An antibody Fv against a Streptomyces STAS domain protein

The starting design is an antibody Fv that rests its heavy-chain loops on a largely helical face of a STAS domain-containing protein from Streptomyces.

Target: MPDDLSPARQHHGHHRLRGMGSRLLHPFRGRLFRVESTPDRVVVHLAGEMTTRNAVRTGKALEGLLRAGHVRLEIDLSEVTYLSSDGAAMFFMALRAAPRHGARVMATHAGPQARATLEVLGLLRVLEVYEGDGPSCSSCGNE

Starting design: VH: QVQLVQSGAEVKKPGASVKVSCKASGYLFLITNIHWVRQAPGQGLEWMGYISAFYEMAKYNEKFKGKATMTSDTSASTAYMELSSLRSDDTAVYYCARSIVFNPRLNYWGQGTTVTVSS VL: DIVMTQSPSTLSASVGDRVTITCKASQSVSSYFAWYQQKPGKAPKLLISDASSLQSGVPSRFSGSGSGTEFTLTISSLQPDDFATYFCQQYYSYPWTFGQGTKLEIK

This is the structural model for those sequences.
């Protein structure tokens, strides 16, 4: 069985960190993303253009979510319209942080433009990237 | 536009030290390694090591451990290499070059810094 | 250290020629291999990475091939801008090492 100190075992119903509609942290206005979490995983839904301005802020938020003990972080790209090379820094920050917390990081719904950027940066060799949904999470939180 | 701009030429006496800078622009410094490559007059290229803003550590070619010290200042997007106890055979052009952390190709180079060590 | 040996050391050729430069590694470097061009007084310029991947902005007359221990750079129809020194490089294992260079000169 999992560790006695697992905070995920104390989840009280569903825990959703989102407002009405999508939260977008665009360079000019609004929040960049919305978060859906369960005891064992968190899904971060990004939208719009991912560029230098929002990449570091988003990356710091991802590091915070990994610090909270989730064993699986999914970064959903389905509403991302553009991913720049600097915008991809959030993935570097998540990948640097994940081993310290024993966490798995993946990108889901990665379209052709986003995949091309990730390929040029070498991220396809180190980041799990899916064109659709990620693998089923039947083993999340149990090892 | 990605650019690496190095500090100017240096003339030094044996036994002195020199610190070469490499200022980066046009990209996010955090996701890169800055490599140092030397070229003695009329000679080929020699990889000296790199400083990683991402890992916050340096990796050295063993030949240059103790001779070279590689550091960076992420807030200034600048890498540095200090050479100590200079000898005449340290006379060379020293290049900085960038790779992305997970893509190790050296696709952008500084203009080079000539270090001349003469007695 | 992995020794990279280029041949020839100097190559004389005319505009329009097909030229080939070879690089041998002292042990396998798989495809972790690159070619650079350097003109006098200038920094090296990356031409080819991963043995055969042409860099953006590099003319298509340049091509690379090989894997393991033997690699070839080919220029299919030499142009005046191509007279330079060419270096191979492995990035398979530390320390990274370069070949000694091949100077391509006007005949």
């Amino acid at each position: 069985m999992p560790d006695d100190l697992s905070p995920a075992r104390q989840h009280h119903g569903h825990h959703r960190l989102r407002g009405m509609g999508s939260r977008l942290l665009h360079p000019f206005r609004g929040r960049l993303f919305r978060v859906e979490s369960t005891p064992d995983r968190v899904v971060v839904h990004l939208a719009g253009e991912m560029t230098t301005r929002n990449a570091v802020r988003t990356g710091k938020a991802l590091e915070g979510l990994l610090r909270a003990g989730h064993v699986r972080l999914e970064i959903d790209l389905s509403e991302v319209t553009y991913l720049s090379s600097d915008g991809a820094a959030m993935f570097f920050m998540a990948l640097r942080a994940a081993p310290r917390h024993g966490a798995r990081v993946m990108a889901t719904h990665a379209g052709p433009q986003a995949r091309a950027t990730l390929e040029v940066l070498g991220l396809l060799r180190v980041l799990e990237v899916y064109e659709g949904d990620g693998p089923s999470c039947s083993s999340c939180g149990n090892e | 536009q990605v650019q690496l701009v190095q500090s100017g030429a240096e003339v030094k006496k044996p036994g002195a030290s020199v610190k070469v800078s490499c200022k980066a622009s046009g990209y996010l410094f955090l996701i890169t390694n800055i490599h140092w490559v030397r070229q003695a007059p009329g000679q080929g290229l020699e990889w000296m090591g790199y400083i990683s803003a991402f890992y916050e550590m340096a990796k050295y070619n063993e030949k240059f451990k103790g001779k070279a010290t590689m550091t960076s200042d992420t807030s200034a997007s600048t890498a540095y290499m200090e050479l100590s106890s200079l000898r005449s055979d340290d006379t060379a052009v020293y290049y900085c070059a960038r790779s992305i952390v997970f893509n190790p190709r050296l696709n952008y180079w500084g203009q080079g810094t000539t270090v001349t060590v003469s007695s | 250290d992995i020794v990279m040996t280029q041949s020839p050391s100097t190559l004389s050729a005319s505009v329009g020629d097909r030229v080939t430069i070879t690089c041998k590694a002292s042990q396998s470097v798989s495809s972790y291999f690159a070619w650079y061009q350097q003109k006098p007084g200038k920094a090296p310029k990356l031409l080819i990475s991963d043995a055969s991947s042409l860099q953006s902005g590099v003319p298509s007359r340049f091509s690379g091939s090989g894997s393991g221990t033997e690699f070839t750079l080919t220029i299919s129809s030499l142009q005046p801008d191509d007279f330079a020194t060419y270096f191979c490089q492995q990035y398979y294992s530390y320390p990274w090492t370069f070949g000694q260079g091949t100077k391509l000169e006007i005949k």

All structures and binding changes here are computed predictions, not laboratory measurements. Numbering is sequential along each chain and follows no antibody scheme.

In CDR-H1, heavy Leu28 hydrogen-bonds through its backbone to target Asp86, heavy Leu30 meets target Met93, and heavy Ile31 lies against target Ala89 and Phe92. Heavy Phe54 in CDR-H2 spans target Phe92 and Arg96. In CDR-H3, heavy Ile100, Phe102 and Asn103 together cover target Phe92 and the stretch from Val120 to Val126. Each mutant is made from, and compared with, the best design so far, called the template.

The first mutant combines heavy Ile31→Leu and Phe54→Met, and its predicted affinity is far lower. Both original side chains touch target Phe92, but the mutant cannot be placed reliably, so its contacts are unknown. The replacements are still hydrophobic, suggesting that shape matters, though neither can be blamed alone.

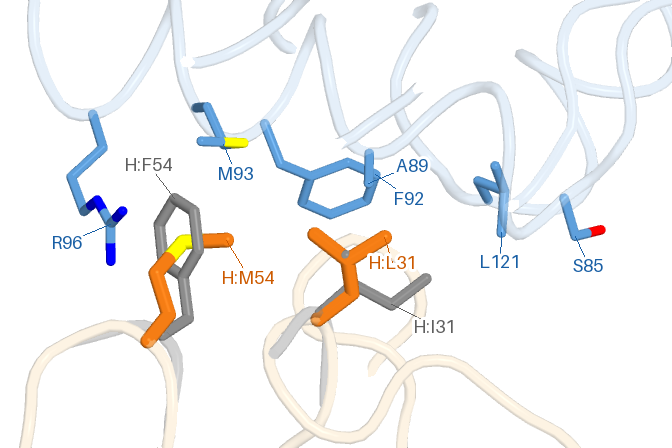
Heavy Ile31→Leu and Phe54→Met are overlaid on the template near target Ala89, Phe92 and Arg96, with old side chains gray, new ones orange and target residues blue. The close-ups each come from a single predicted structure, whose polar contacts are dashed; the discussion ignores those that don't recur across predictions.

Heavy Ile100→Leu is expected to reduce affinity. Isoleucine reaches both target Phe92 and Leu121, whereas leucine keeps only Leu121. Moving the branch one carbon outward preserves size but probably loosens the fit against the aromatic ring.

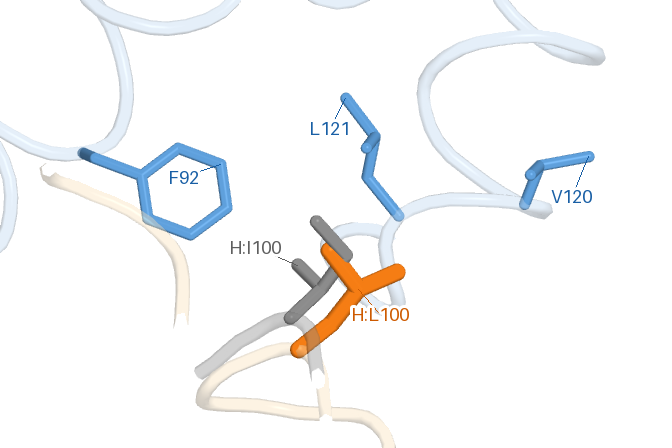
Heavy Ile100→Leu is shown beside target Phe92 and Leu121.

With heavy Phe102→Ser, the Fv is predicted to bind far more weakly. The phenylalanine nestles among target Phe92, Gly122, Leu123 and Val126, its backbone hydrogen-bonded to target Arg125. No dependable pose emerges for serine, which is presumably too small and polar to fill this hydrophobic site.

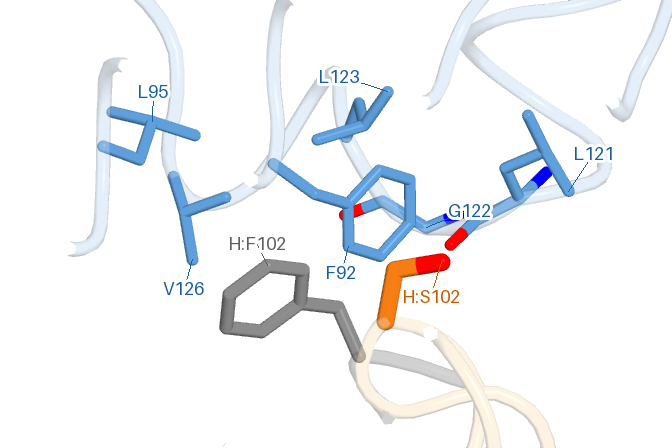
Heavy Phe102→Ser is overlaid on the template among target Phe92, Leu123 and Val126.

Heavy Phe54→Arg gives much lower predicted affinity. The original ring lies against target Phe92 and Arg96, while the mutant's placement is uncertain. A likely difficulty is that arginine removes aromatic packing and brings a positive charge close to another.

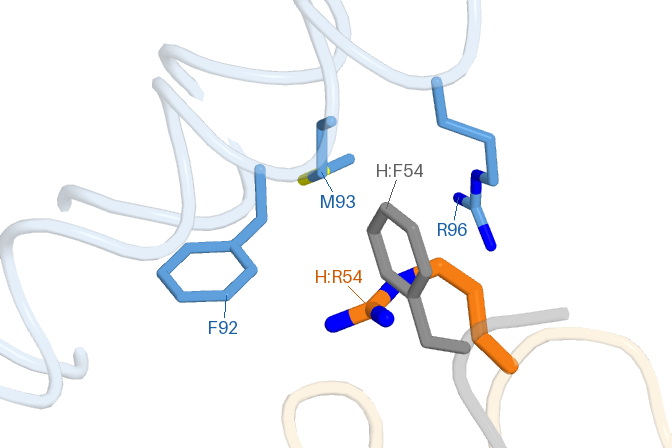
Heavy Phe54→Arg is overlaid on the template near target Phe92 and Arg96.

Heavy Ile100→Phe is expected to enhance affinity, and this mutant becomes the template. The ring keeps target Leu121 and gives up Phe92, as leucine did. Here, however, the pose shifts and heavy Val101 takes up packing against target Phe92. That compensation may explain why the two replacements fare differently.

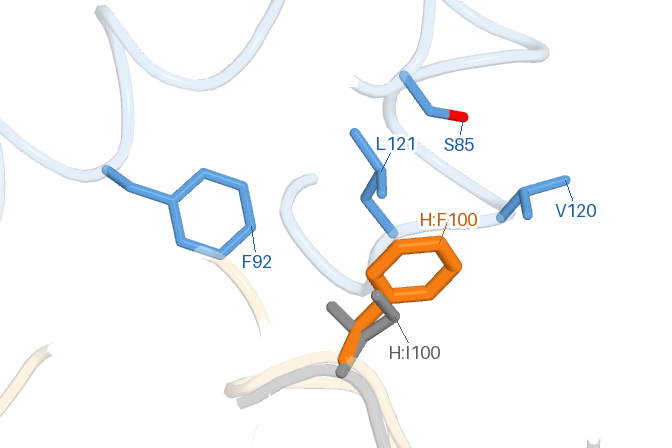
Heavy Ile100→Phe is shown with target Phe92, Val120 and Leu121.

A mutant carrying heavy Leu28→Ile and light Ser31→Asn is predicted to bind more tightly, and both changes are kept. Heavy Ile28 preserves leucine's packing and backbone hydrogen bond with target Asp86, and adds target Thr52 and Ala89. Light position 31, in CDR-L1, has no lasting contact before or after. The broader heavy-chain packing is a plausible cause, but the changes are not tested separately.

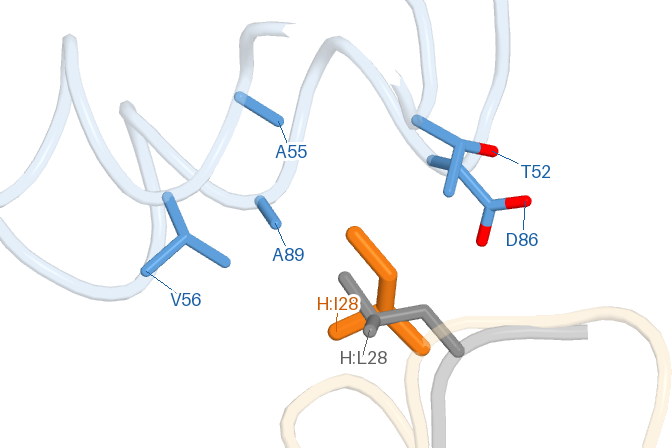
Heavy Leu28→Ile is shown with target Thr52, Asp86 and Ala89.

Heavy Phe54→Met, now alone, leaves predicted affinity about the same, so the template stands. Methionine still touches target Phe92 and Arg96, and regains a backbone hydrogen bond to Arg96 that the current template lacks. The pose shifts, and heavy Tyr55 also meets target Arg96. These gains may offset the loss of the ring.

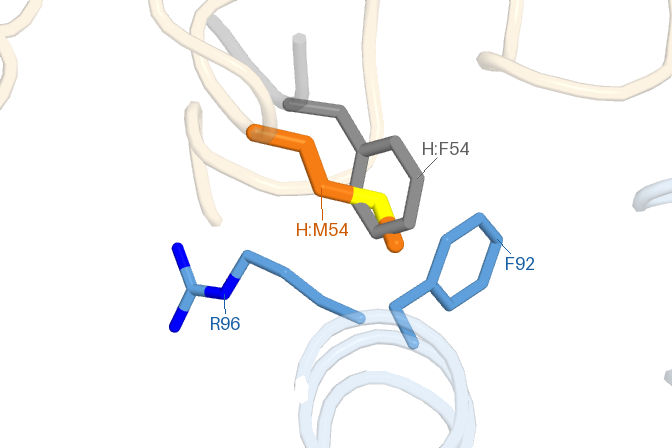
Heavy Phe54→Met is shown beside target Phe92 and Arg96.

For heavy Phe54→Tyr, predicted affinity is higher, and the change joins the template. Tyrosine retains the packing against target Phe92 and Arg96 and hydrogen-bonds to the backbone of both, while its own backbone bonds to Arg96. The hydroxyl appears to add a polar anchor without sacrificing the aromatic fit.

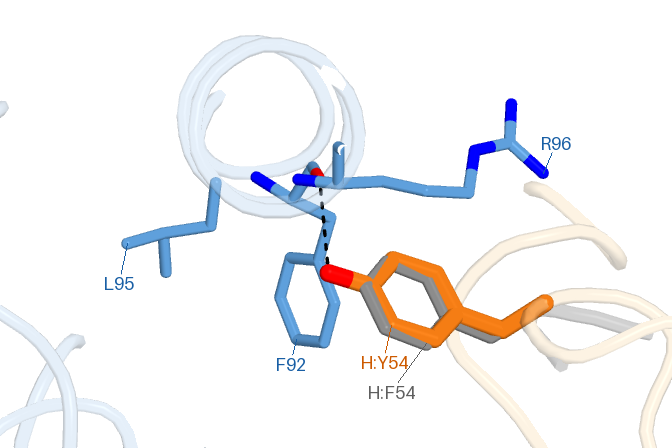
Heavy Phe54→Tyr is shown with target Phe92, Leu95 and Arg96.

Together, heavy Ile28→Leu and Phe102→Ile are expected to reduce affinity sharply. One change withdraws the isoleucine that reaches target Thr52 and Ala89, and the other removes the ring beside target Leu123 and Val126. Without a trustworthy pose, the loss cannot be divided between them.

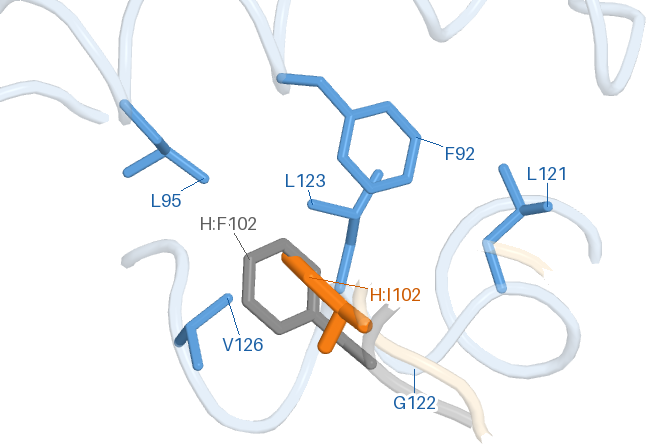
Heavy Phe102→Ile is shown among target Phe92, Leu123 and Val126.

Pairing heavy Ile28→Leu with heavy Phe100→Ile yields a mutant predicted to bind much more weakly. Heavy Leu28 holds target Asp86 but trades Thr52 and Ala89 for Val56. Heavy Ile100 recovers target Phe92, while heavy Val101 loses it. Heavy Tyr54 and light Asn31 are still present, so they apparently cannot make up for this double reversion.

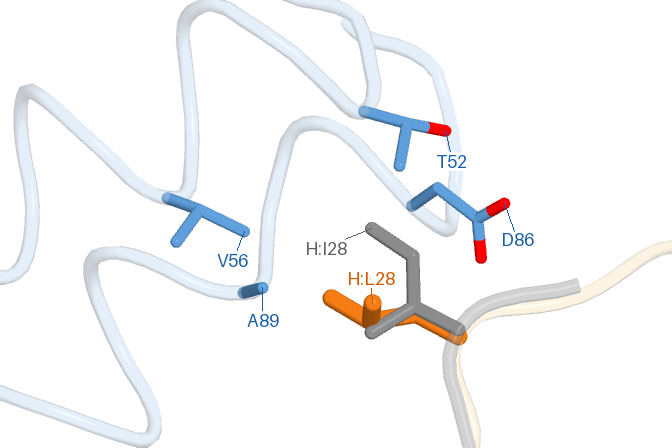
Heavy Ile28→Leu is shown near target Thr52, Val56, Asp86 and Ala89, with the template overlaid on the mutant's pose.

With heavy Gly26→Asp and Tyr54→Leu, predicted affinity is lower. The glycine, in CDR-H1, only grazes target Asp86, and aspartate makes no persistent contact. Leucine keeps the packing against target Phe92 and Arg96 and its own backbone bond, and heavy Tyr55 gains target Arg96, but the hydroxyl's bonds are gone. That loss may be responsible, although repulsion between the aspartates could contribute.

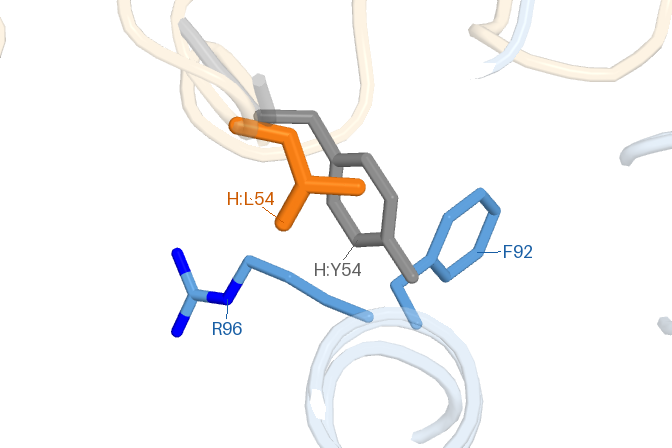
Heavy Tyr54→Leu is shown near target Phe92 and Arg96, with the template overlaid on the mutant's pose.

The mutant with heavy Ile31→Phe and Phe102→Leu is predicted to bind far more weakly. Its position on the target is unresolved. A bulky ring might crowd target Ala89 and Phe92, and leucine might underfill the site beside target Leu123, but the pair isolates neither effect.

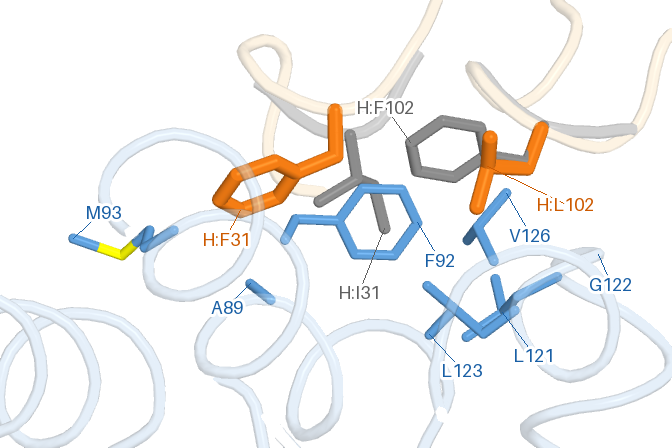
Heavy Ile31→Phe and Phe102→Leu are overlaid on the template near target Ala89, Phe92 and Leu123.

Heavy Ile31→Arg is expected to reduce affinity greatly. Isoleucine covers the nonpolar side chains of target Ala89 and Phe92, and no convincing arrangement is found for arginine. Burying a long, charged side chain there is probably costly.

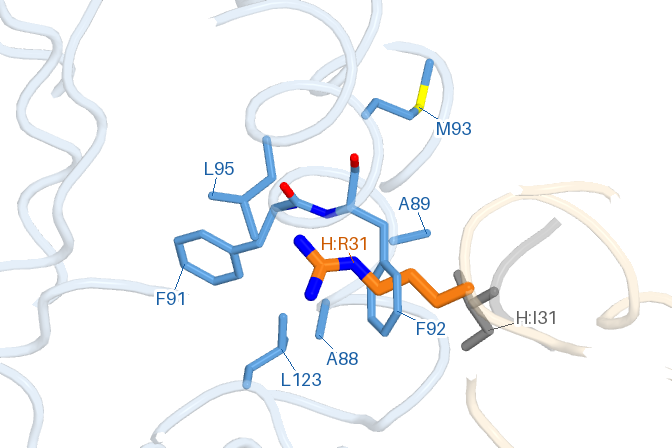
Heavy Ile31→Arg is overlaid on the template near target Ala89, Phe92 and Met93.

After heavy Tyr27→Phe, predicted affinity is essentially unchanged, and the template keeps tyrosine. Either ring at this CDR-H1 position merely brushes target Asp86, so this hydroxyl seems to contribute little.

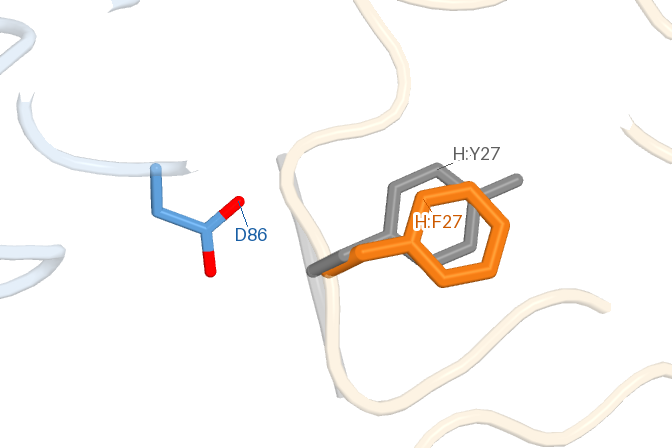
Heavy Tyr27→Phe is shown beside target Asp86.

Heavy Asn103→Phe lowers predicted affinity. Asparagine hydrogen-bonds to the backbone of target Val120, whereas phenylalanine leans on target Gly122 and Arg125. The added packing apparently does not repay the loss of a well-placed polar bond.

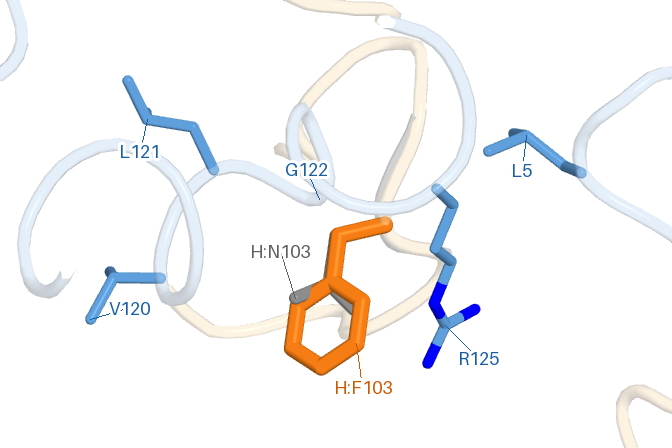
Heavy Asn103→Phe is shown near target Val120, Gly122 and Arg125, with the template overlaid on the mutant's pose.

When heavy Tyr54→Asn accompanies heavy Phe102→Gln, predicted affinity is far lower. Both rings that these changes remove lie against target Phe92, and the mutant has no reliable pose. Smaller polar amides probably cannot replace that hydrophobic surface, though their separate effects are unknown.

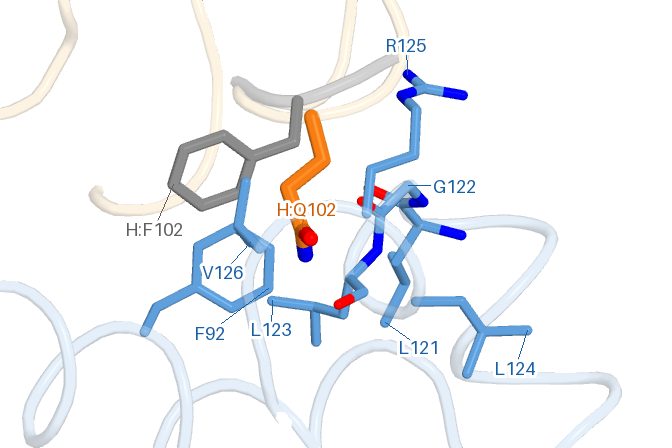
Heavy Phe102→Gln is overlaid on the template among target Phe92, Leu123 and Val126.

The best design overall carries heavy Leu28→Ile, Phe54→Tyr and Ile100→Phe, together with light Ser31→Asn. It is predicted to bind far more tightly than the start, and its interface is modelled with confidence.

Final design: VH: QVQLVQSGAEVKKPGASVKVSCKASGYIFLITNIHWVRQAPGQGLEWMGYISAYYEMAKYNEKFKGKATMTSDTSASTAYMELSSLRSDDTAVYYCARSFVFNPRLNYWGQGTTVTVSS VL: DIVMTQSPSTLSASVGDRVTITCKASQSVSNYFAWYQQKPGKAPKLLISDASSLQSGVPSRFSGSGSGTEFTLTISSLQPDDFATYFCQQYYSYPWTFGQGTKLEIK

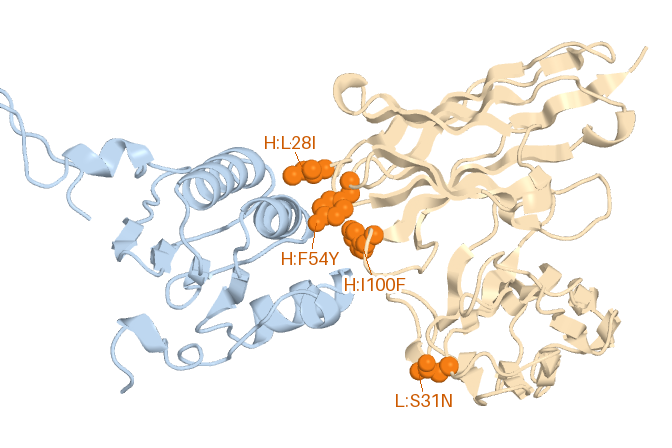
The final complex is shown with the target pale blue, the binder pale orange and side chains that differ from the start as orange spheres.

The predictions favor a binder that surrounds target Phe92 with fitted hydrophobic side chains and adds hydrogen bonds to the nearby target backbone. In CDR-H3, that means heavy Phe102 beside target Leu123 and Val126, heavy Phe100 on target Leu121, heavy Val101 on target Phe92, and heavy Asn103 bonded to target Val120. Heavy position 54 tolerates methionine but does best with tyrosine, which both packs and hydrogen-bonds. In CDR-H1, the favored design has isoleucine at heavy positions 28 and 31 around target Ala89, with heavy Leu30 on target Met93.

The predictions argue against arginine at heavy 31 or 54, leucine at heavy 100, and exchanging the hydrogen bond at heavy 103 for bulk. They also favor leaving heavy Phe102 in place: every mutant that replaces it has far lower predicted affinity, although only serine is tested alone.